# A minibinder against a putative glyoxalase-family protein

The target was a putative glyoxalase/bleomycin resistance protein/dioxygenase superfamily protein from Pseudomonadota: MSDIVEAVNHTSFTASGPDFERLISFFTNGLAFRLLSRGPRDADGVQKTTGVEGADIEIAFIQAPGHKIELINYLSPDDRKRHNVRPCDHGFAHLAFDVFDIDAALGVNETYEFKRVYDPIEVSGGPNKGKFCAYTRDPNGITIELIGPRKK

The starting design was a 75-residue minibinder: SALEELKEGYKDFELFKKKGDVDAFALTLIAFVRRLQEQYGEIKDPEFWKVAREYAKEVLKYSDSERLKEFYKSI

The site had two parts. One ran from a target helix bearing N29 and G30, through the loop residues A32 and F33, to R34 on a strand. The other was a helical face formed by target G107, V108, T111 and Y112. The binder covered them with its first two helices, and its D12 linked the two parts by hydrogen bonding to target N29 and Y112.

All structures and binding effects described here were computed, not measured. Each candidate carried one substitution in the template, meaning the best design up to that point, and was compared with it.

## Helix 1 and the target helices

The first candidate, G9M, replaced a glycine in binder helix 1 that only grazed target N29. Following this substitution, the complex showed improved predicted binding, and M9 became part of the template. The methionine packed against N29, so the gain probably came from a long, flexible side chain reaching surface that glycine had left uncovered.

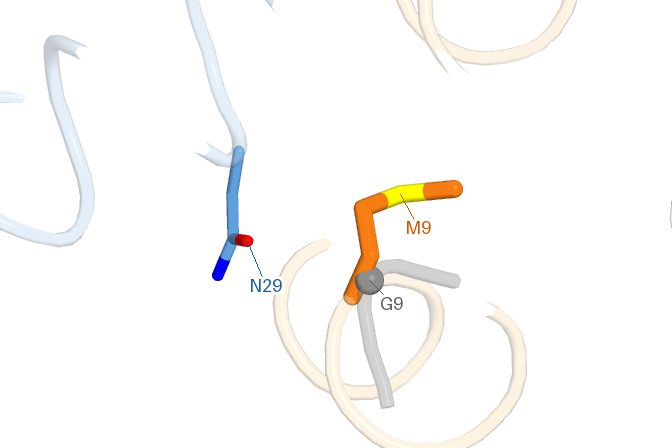
G9M beside target N29, with the old residue in gray, the new side chain in orange and the target in blue. Throughout, dashed lines are the polar contacts of just the one model drawn; the discussion ignores those that don't recur across predictions.

Farther along the helix, K19E reversed the charge of a lysine that rested on target T111. The variant was predicted to bind worse than the template. The glutamate hardly reached T111, and a new hydrogen bond from binder D21 to that threonine did not compensate. Lost packing may explain this, as may bringing another negative charge near target E110 and E113.

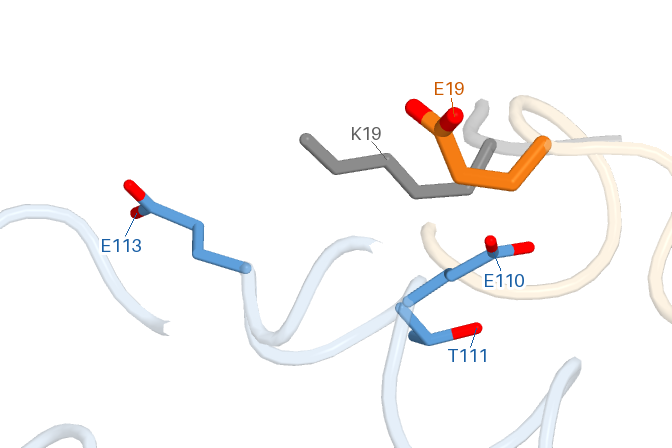
K19E with target E110, T111 and E113.

F16M removed a binder ring that lay against target V108, T111 and Y112. This variant was modelled as a far weaker binder than the template. It could not be placed reliably on the target, leaving no new contacts to interpret. A flexible methionine presumably could not supply the broad, rigid surface that phenylalanine offered this patch.

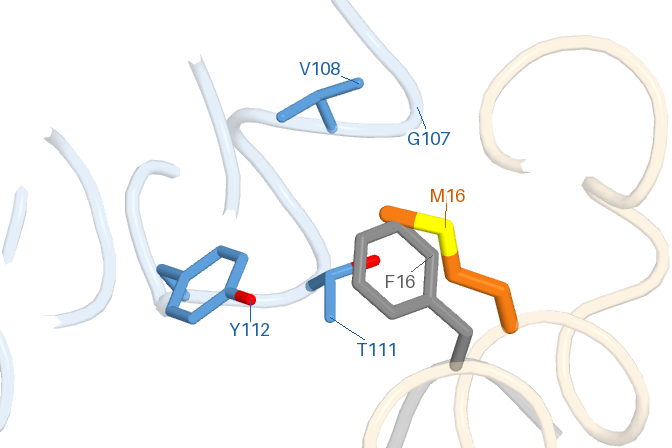
F16M with target G107, V108, T111 and Y112.

## The target strand and the T111 edge

On binder helix 2, R35E replaced an arginine that stretched across target A32, F33 and R34. The substitution made computed binding much weaker, and no dependable arrangement of the complex emerged. Arginine offers a long aliphatic stem and a flat hydrogen-bonding head as well as a positive charge. Glutamate changed all three, so charge alone need not have been responsible.

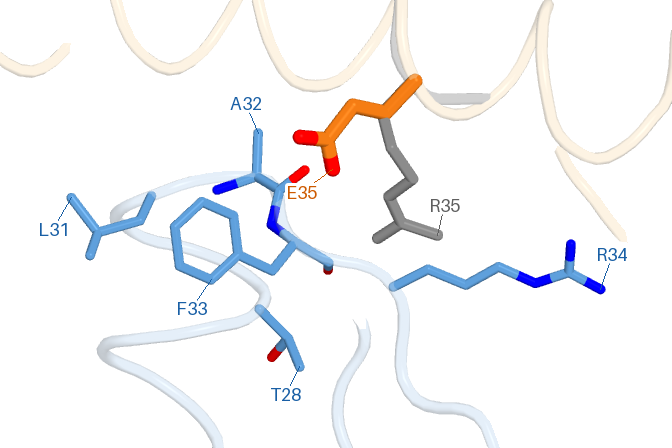
R35E, laid onto the earlier design's pose, with target T28, L31, A32, F33 and R34.

L15Y put an aromatic ring in helix 1 where a leucine packed against target T111. Engineered into the template, it loosened predicted binding. Although larger, the tyrosine merely brushed T111, which suggested that its flat ring fitted the space less well than the branched tip of leucine.

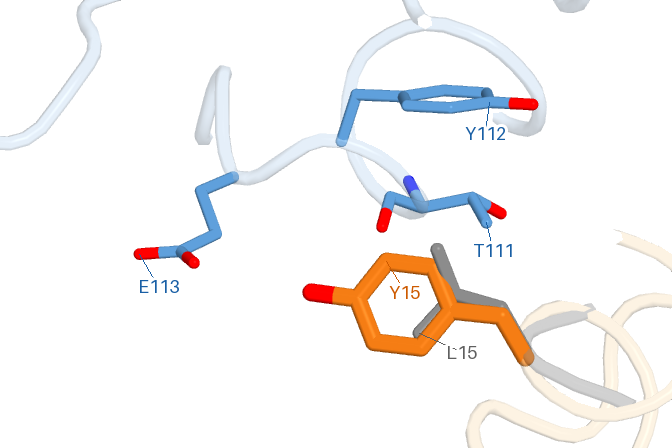
L15Y with target T111, Y112 and E113.

L15T exchanged that same leucine, still resting on target T111, for a smaller, polar residue. With this change, the binder was expected to hold the target far more loosely, and its position became uncertain. Threonine is shorter, and its beta-branching is less comfortable in a helix. Taken with the tyrosine result, this pointed to a preference for a medium-sized aliphatic side chain.

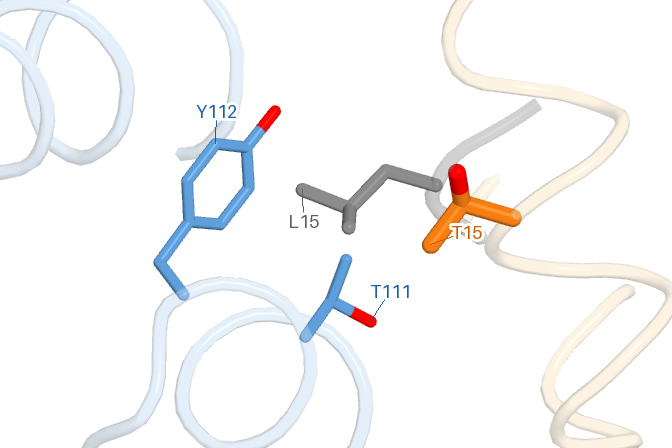
L15T with target T111 and Y112.

Q39Y replaced a glutamine in helix 2 that lay against target R34. Following the substitution, the complex showed severely impaired binding in the prediction, with no well-defined geometry. Tyrosine can stack favorably on arginine, but only when the two are suitably aligned, and the slimmer, more flexible glutamine may simply have been easier to accommodate.

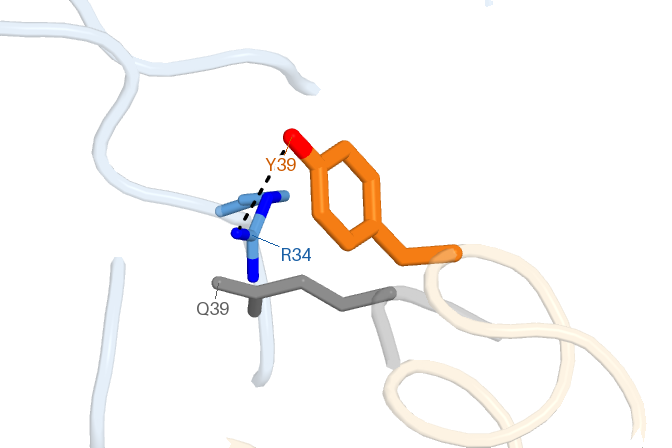
Q39Y beside target R34.

## Around target N29 and G30

M9L returned to the binder methionine that covered target N29. This variant probably bound worse, according to the calculation. Leucine still packed against N29, and binder R35 gained a hydrogen bond to the backbone of target T28, so the contacts did not explain the loss. Methionine's longer, unbranched chain may have followed the surface more closely.

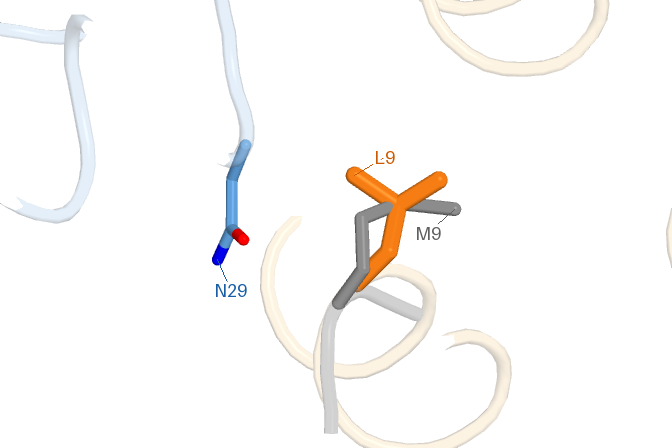
M9L beside target N29.

F32Y added a hydroxyl to a helix 2 phenylalanine that sat on target N29 and A32. The variant was a weaker predicted binder than the template. Both contacts survived, and binder L27 gained one with target A104, again leaving no obvious cause. One possibility was the cost of partly burying a hydroxyl without a hydrogen-bonding partner.

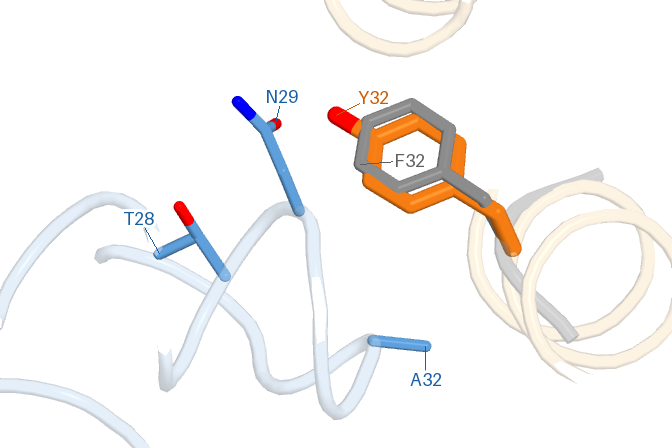
F32Y with target T28, N29 and A32.

T28V changed the binder's own T28, which packed against target G30 and hydrogen bonded to its backbone. The substitution made modelled binding stronger, and V28 joined M9 in the template. Valine gave up the hydrogen bond but stayed on G30 and also reached target V108. Since the two side chains have nearly the same shape, a methyl probably suited this partly nonpolar spot better than a hydroxyl, which must shed water to form its bond.

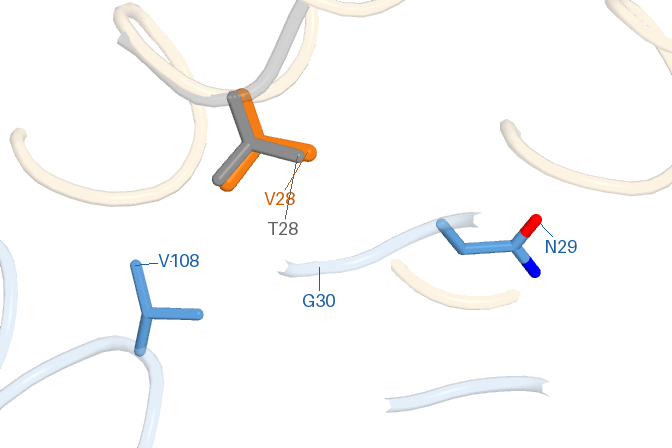
T28V with target N29, G30 and V108.

F32L substituted an aliphatic side chain for the binder ring, which in the updated template lay on target T28 and N29. Built into that template, it greatly loosened predicted binding, and the binder had no reliable placement. With tyrosine also disfavored, though less severely, the position seemed to need an aromatic surface, preferably one without a polar tip.

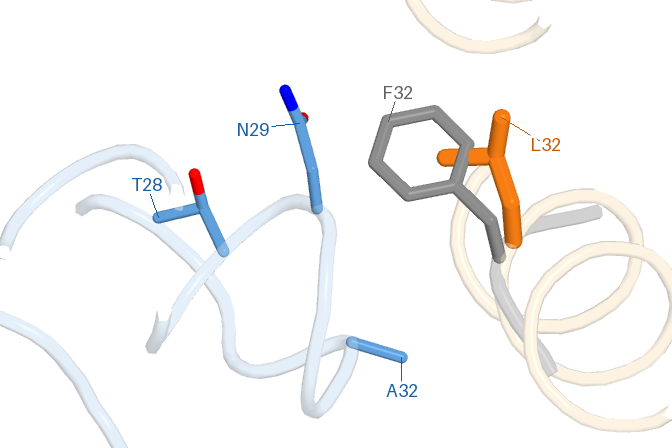
F32L with target T28, N29 and A32.

## The helical face around target V108

F16L tried the same exchange at the helix 1 phenylalanine spanning target V108, T111 and Y112. In this case the binder was predicted to hold the target much more loosely, and no trustworthy complex was obtained. Leucine, like methionine, is hydrophobic and favors helices, so those properties alone apparently could not stand in for the ring.

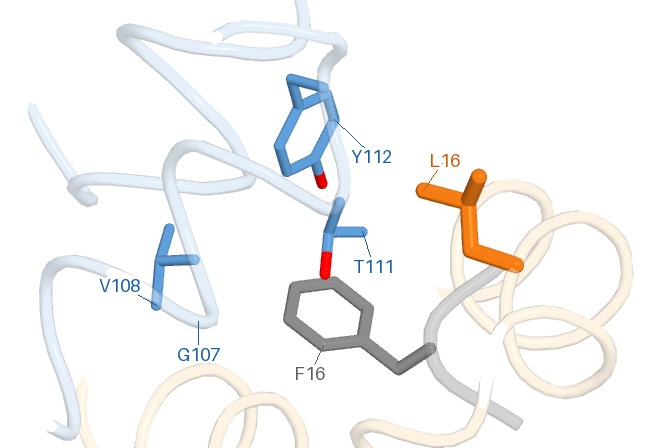
F16L with target G107, V108, T111 and Y112.

F16W offered a larger aromatic side chain to those same three target residues. Following this substitution, computed binding was sharply impaired, and the way the chains met was unresolved. The indole may have been too bulky or differently shaped for the space. All three replacements were consistent with a close fit around phenylalanine.

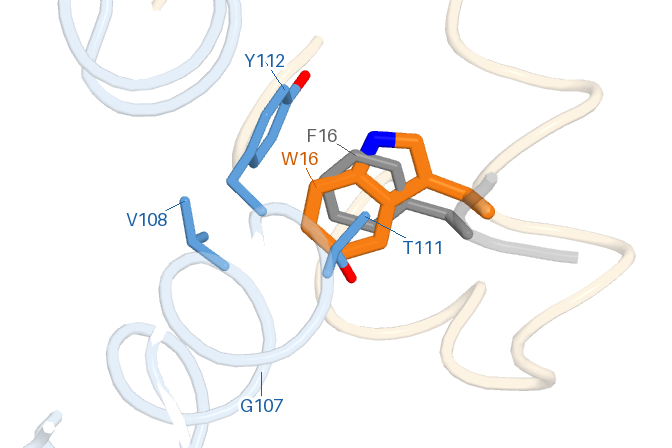
F16W with target G107, V108, T111 and Y112.

A24M lengthened a helix 2 alanine that made only glancing contact with target A104, G107 and V108. The variant was expected to bind worse than the template. Methionine packed against all three, and binder L15 gained contact with target Y112, but binder V28 came away from target G30. The extra bulk probably shifted the helix, buying new contacts at the expense of the existing fit.

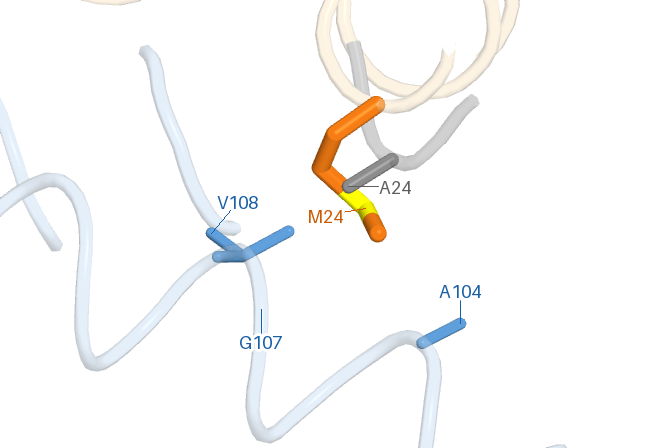
A24M with target A104, G107 and V108.

## Helix 1 and the turn into helix 2

M9S placed a small polar residue where the binder methionine lay over target N29. This variant was a far weaker binder than the template in the prediction, and its docking was too uncertain to read. Like the original glycine, serine probably lacked the reach to cover N29, while leucine had reached it without matching methionine.

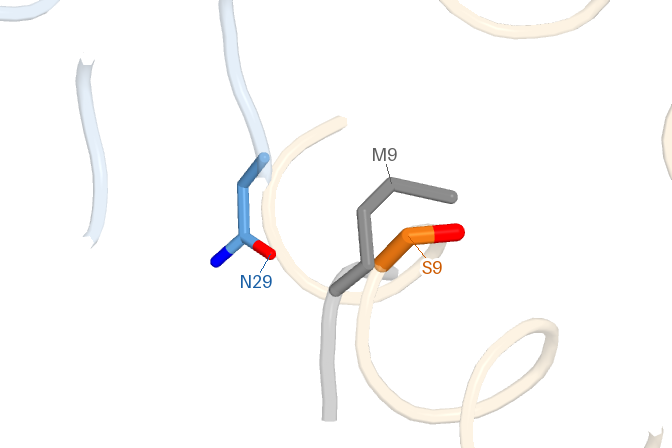
M9S beside target N29.

V22A trimmed a valine at the start of binder helix 2 that had no persistent contact with the target. The substitution made predicted binding stronger, and A22 was carried forward. Alanine made no lasting contact either, although binder L15 gained packing on target T111 and binder F32 lost it on target T28. The effect was presumably indirect, perhaps arising from alanine's greater helical propensity or a small adjustment between the helices.

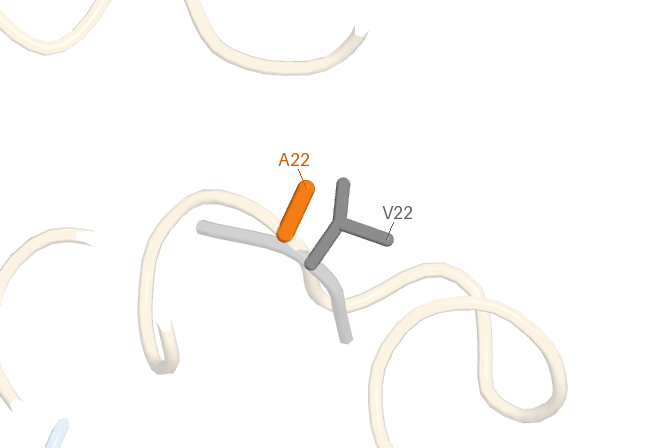
V22A, with no target residue close enough to be drawn.

D21H altered the neighboring binder loop residue, an aspartate that just skimmed target G107. Introduced into the template, it tightened modelled binding and was kept. Histidine packed against G107 and hydrogen bonded to target E110. Binder A24 and F32 also settled onto target G107 and A32, respectively, while binder K19 left target T111. The likely benefit was a ring that could cover the glycine and donate a hydrogen bond to a carboxylate that aspartate would tend to repel.

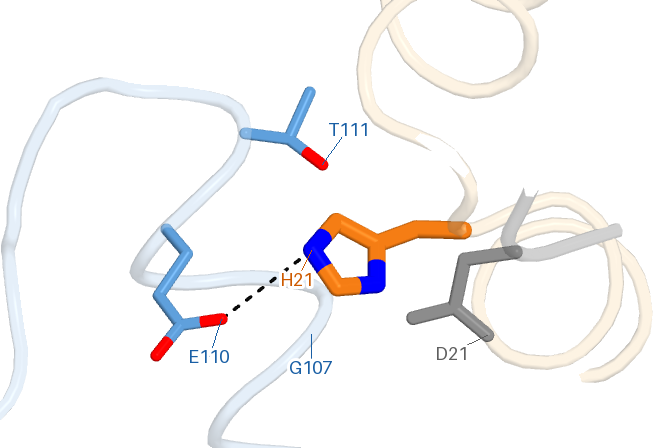
D21H with target G107, E110 and T111.

## The whole interface

The best design combined G9M, D21H, V22A and T28V. It was predicted to bind far better than the starting design, with a confidently modelled interface.

Its sequence was: SALEELKEMYKDFELFKKKGHADAFALVLIAFVRRLQEQYGEIKDPEFWKVAREYAKEVLKYSDSERLKEFYKSI

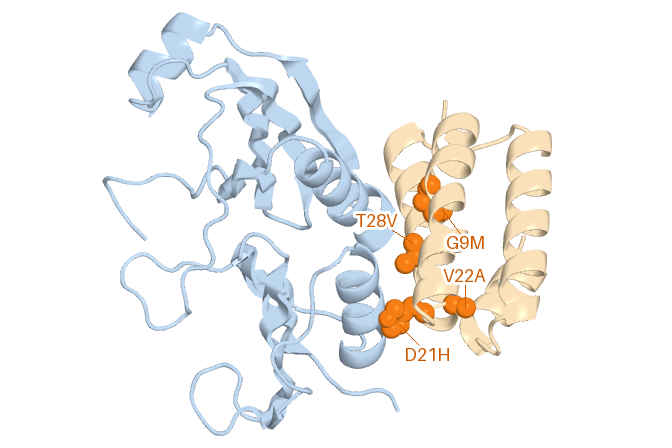
The final complex, with the target in pale blue, the binder in pale orange and the side chains that differ from the start as orange spheres.

The predictions favored an interface built on two binder phenylalanines, F16 against target V108, T111 and Y112, and F32 against target N29 and A32. Around them, they preferred nonpolar side chains of particular sizes: a long methionine at position 9 over target N29, leucine at 15 on target T111, a small alanine at 24 facing target G107, and valine at 28 on target G30. Alanine was also preferred to valine at 22, away from the contact surface.

The favored polar residues were binder H21, paired with target E110, binder R35, lying along target A32 to R34 and hydrogen bonding to the F33 backbone, and binder Q39 on target R34. Binder D12 still bonded to target N29 and Y112, although its importance was never tested.

The predictions argued against replacing either phenylalanine, putting glutamate at binder positions 19 or 35, using short polar residues at 9 or 15, and adding bulk at 15, 24 or 39. Overall they favored side chains sized to the local surface, even where an alternative offered more packing or an extra hydrogen bond.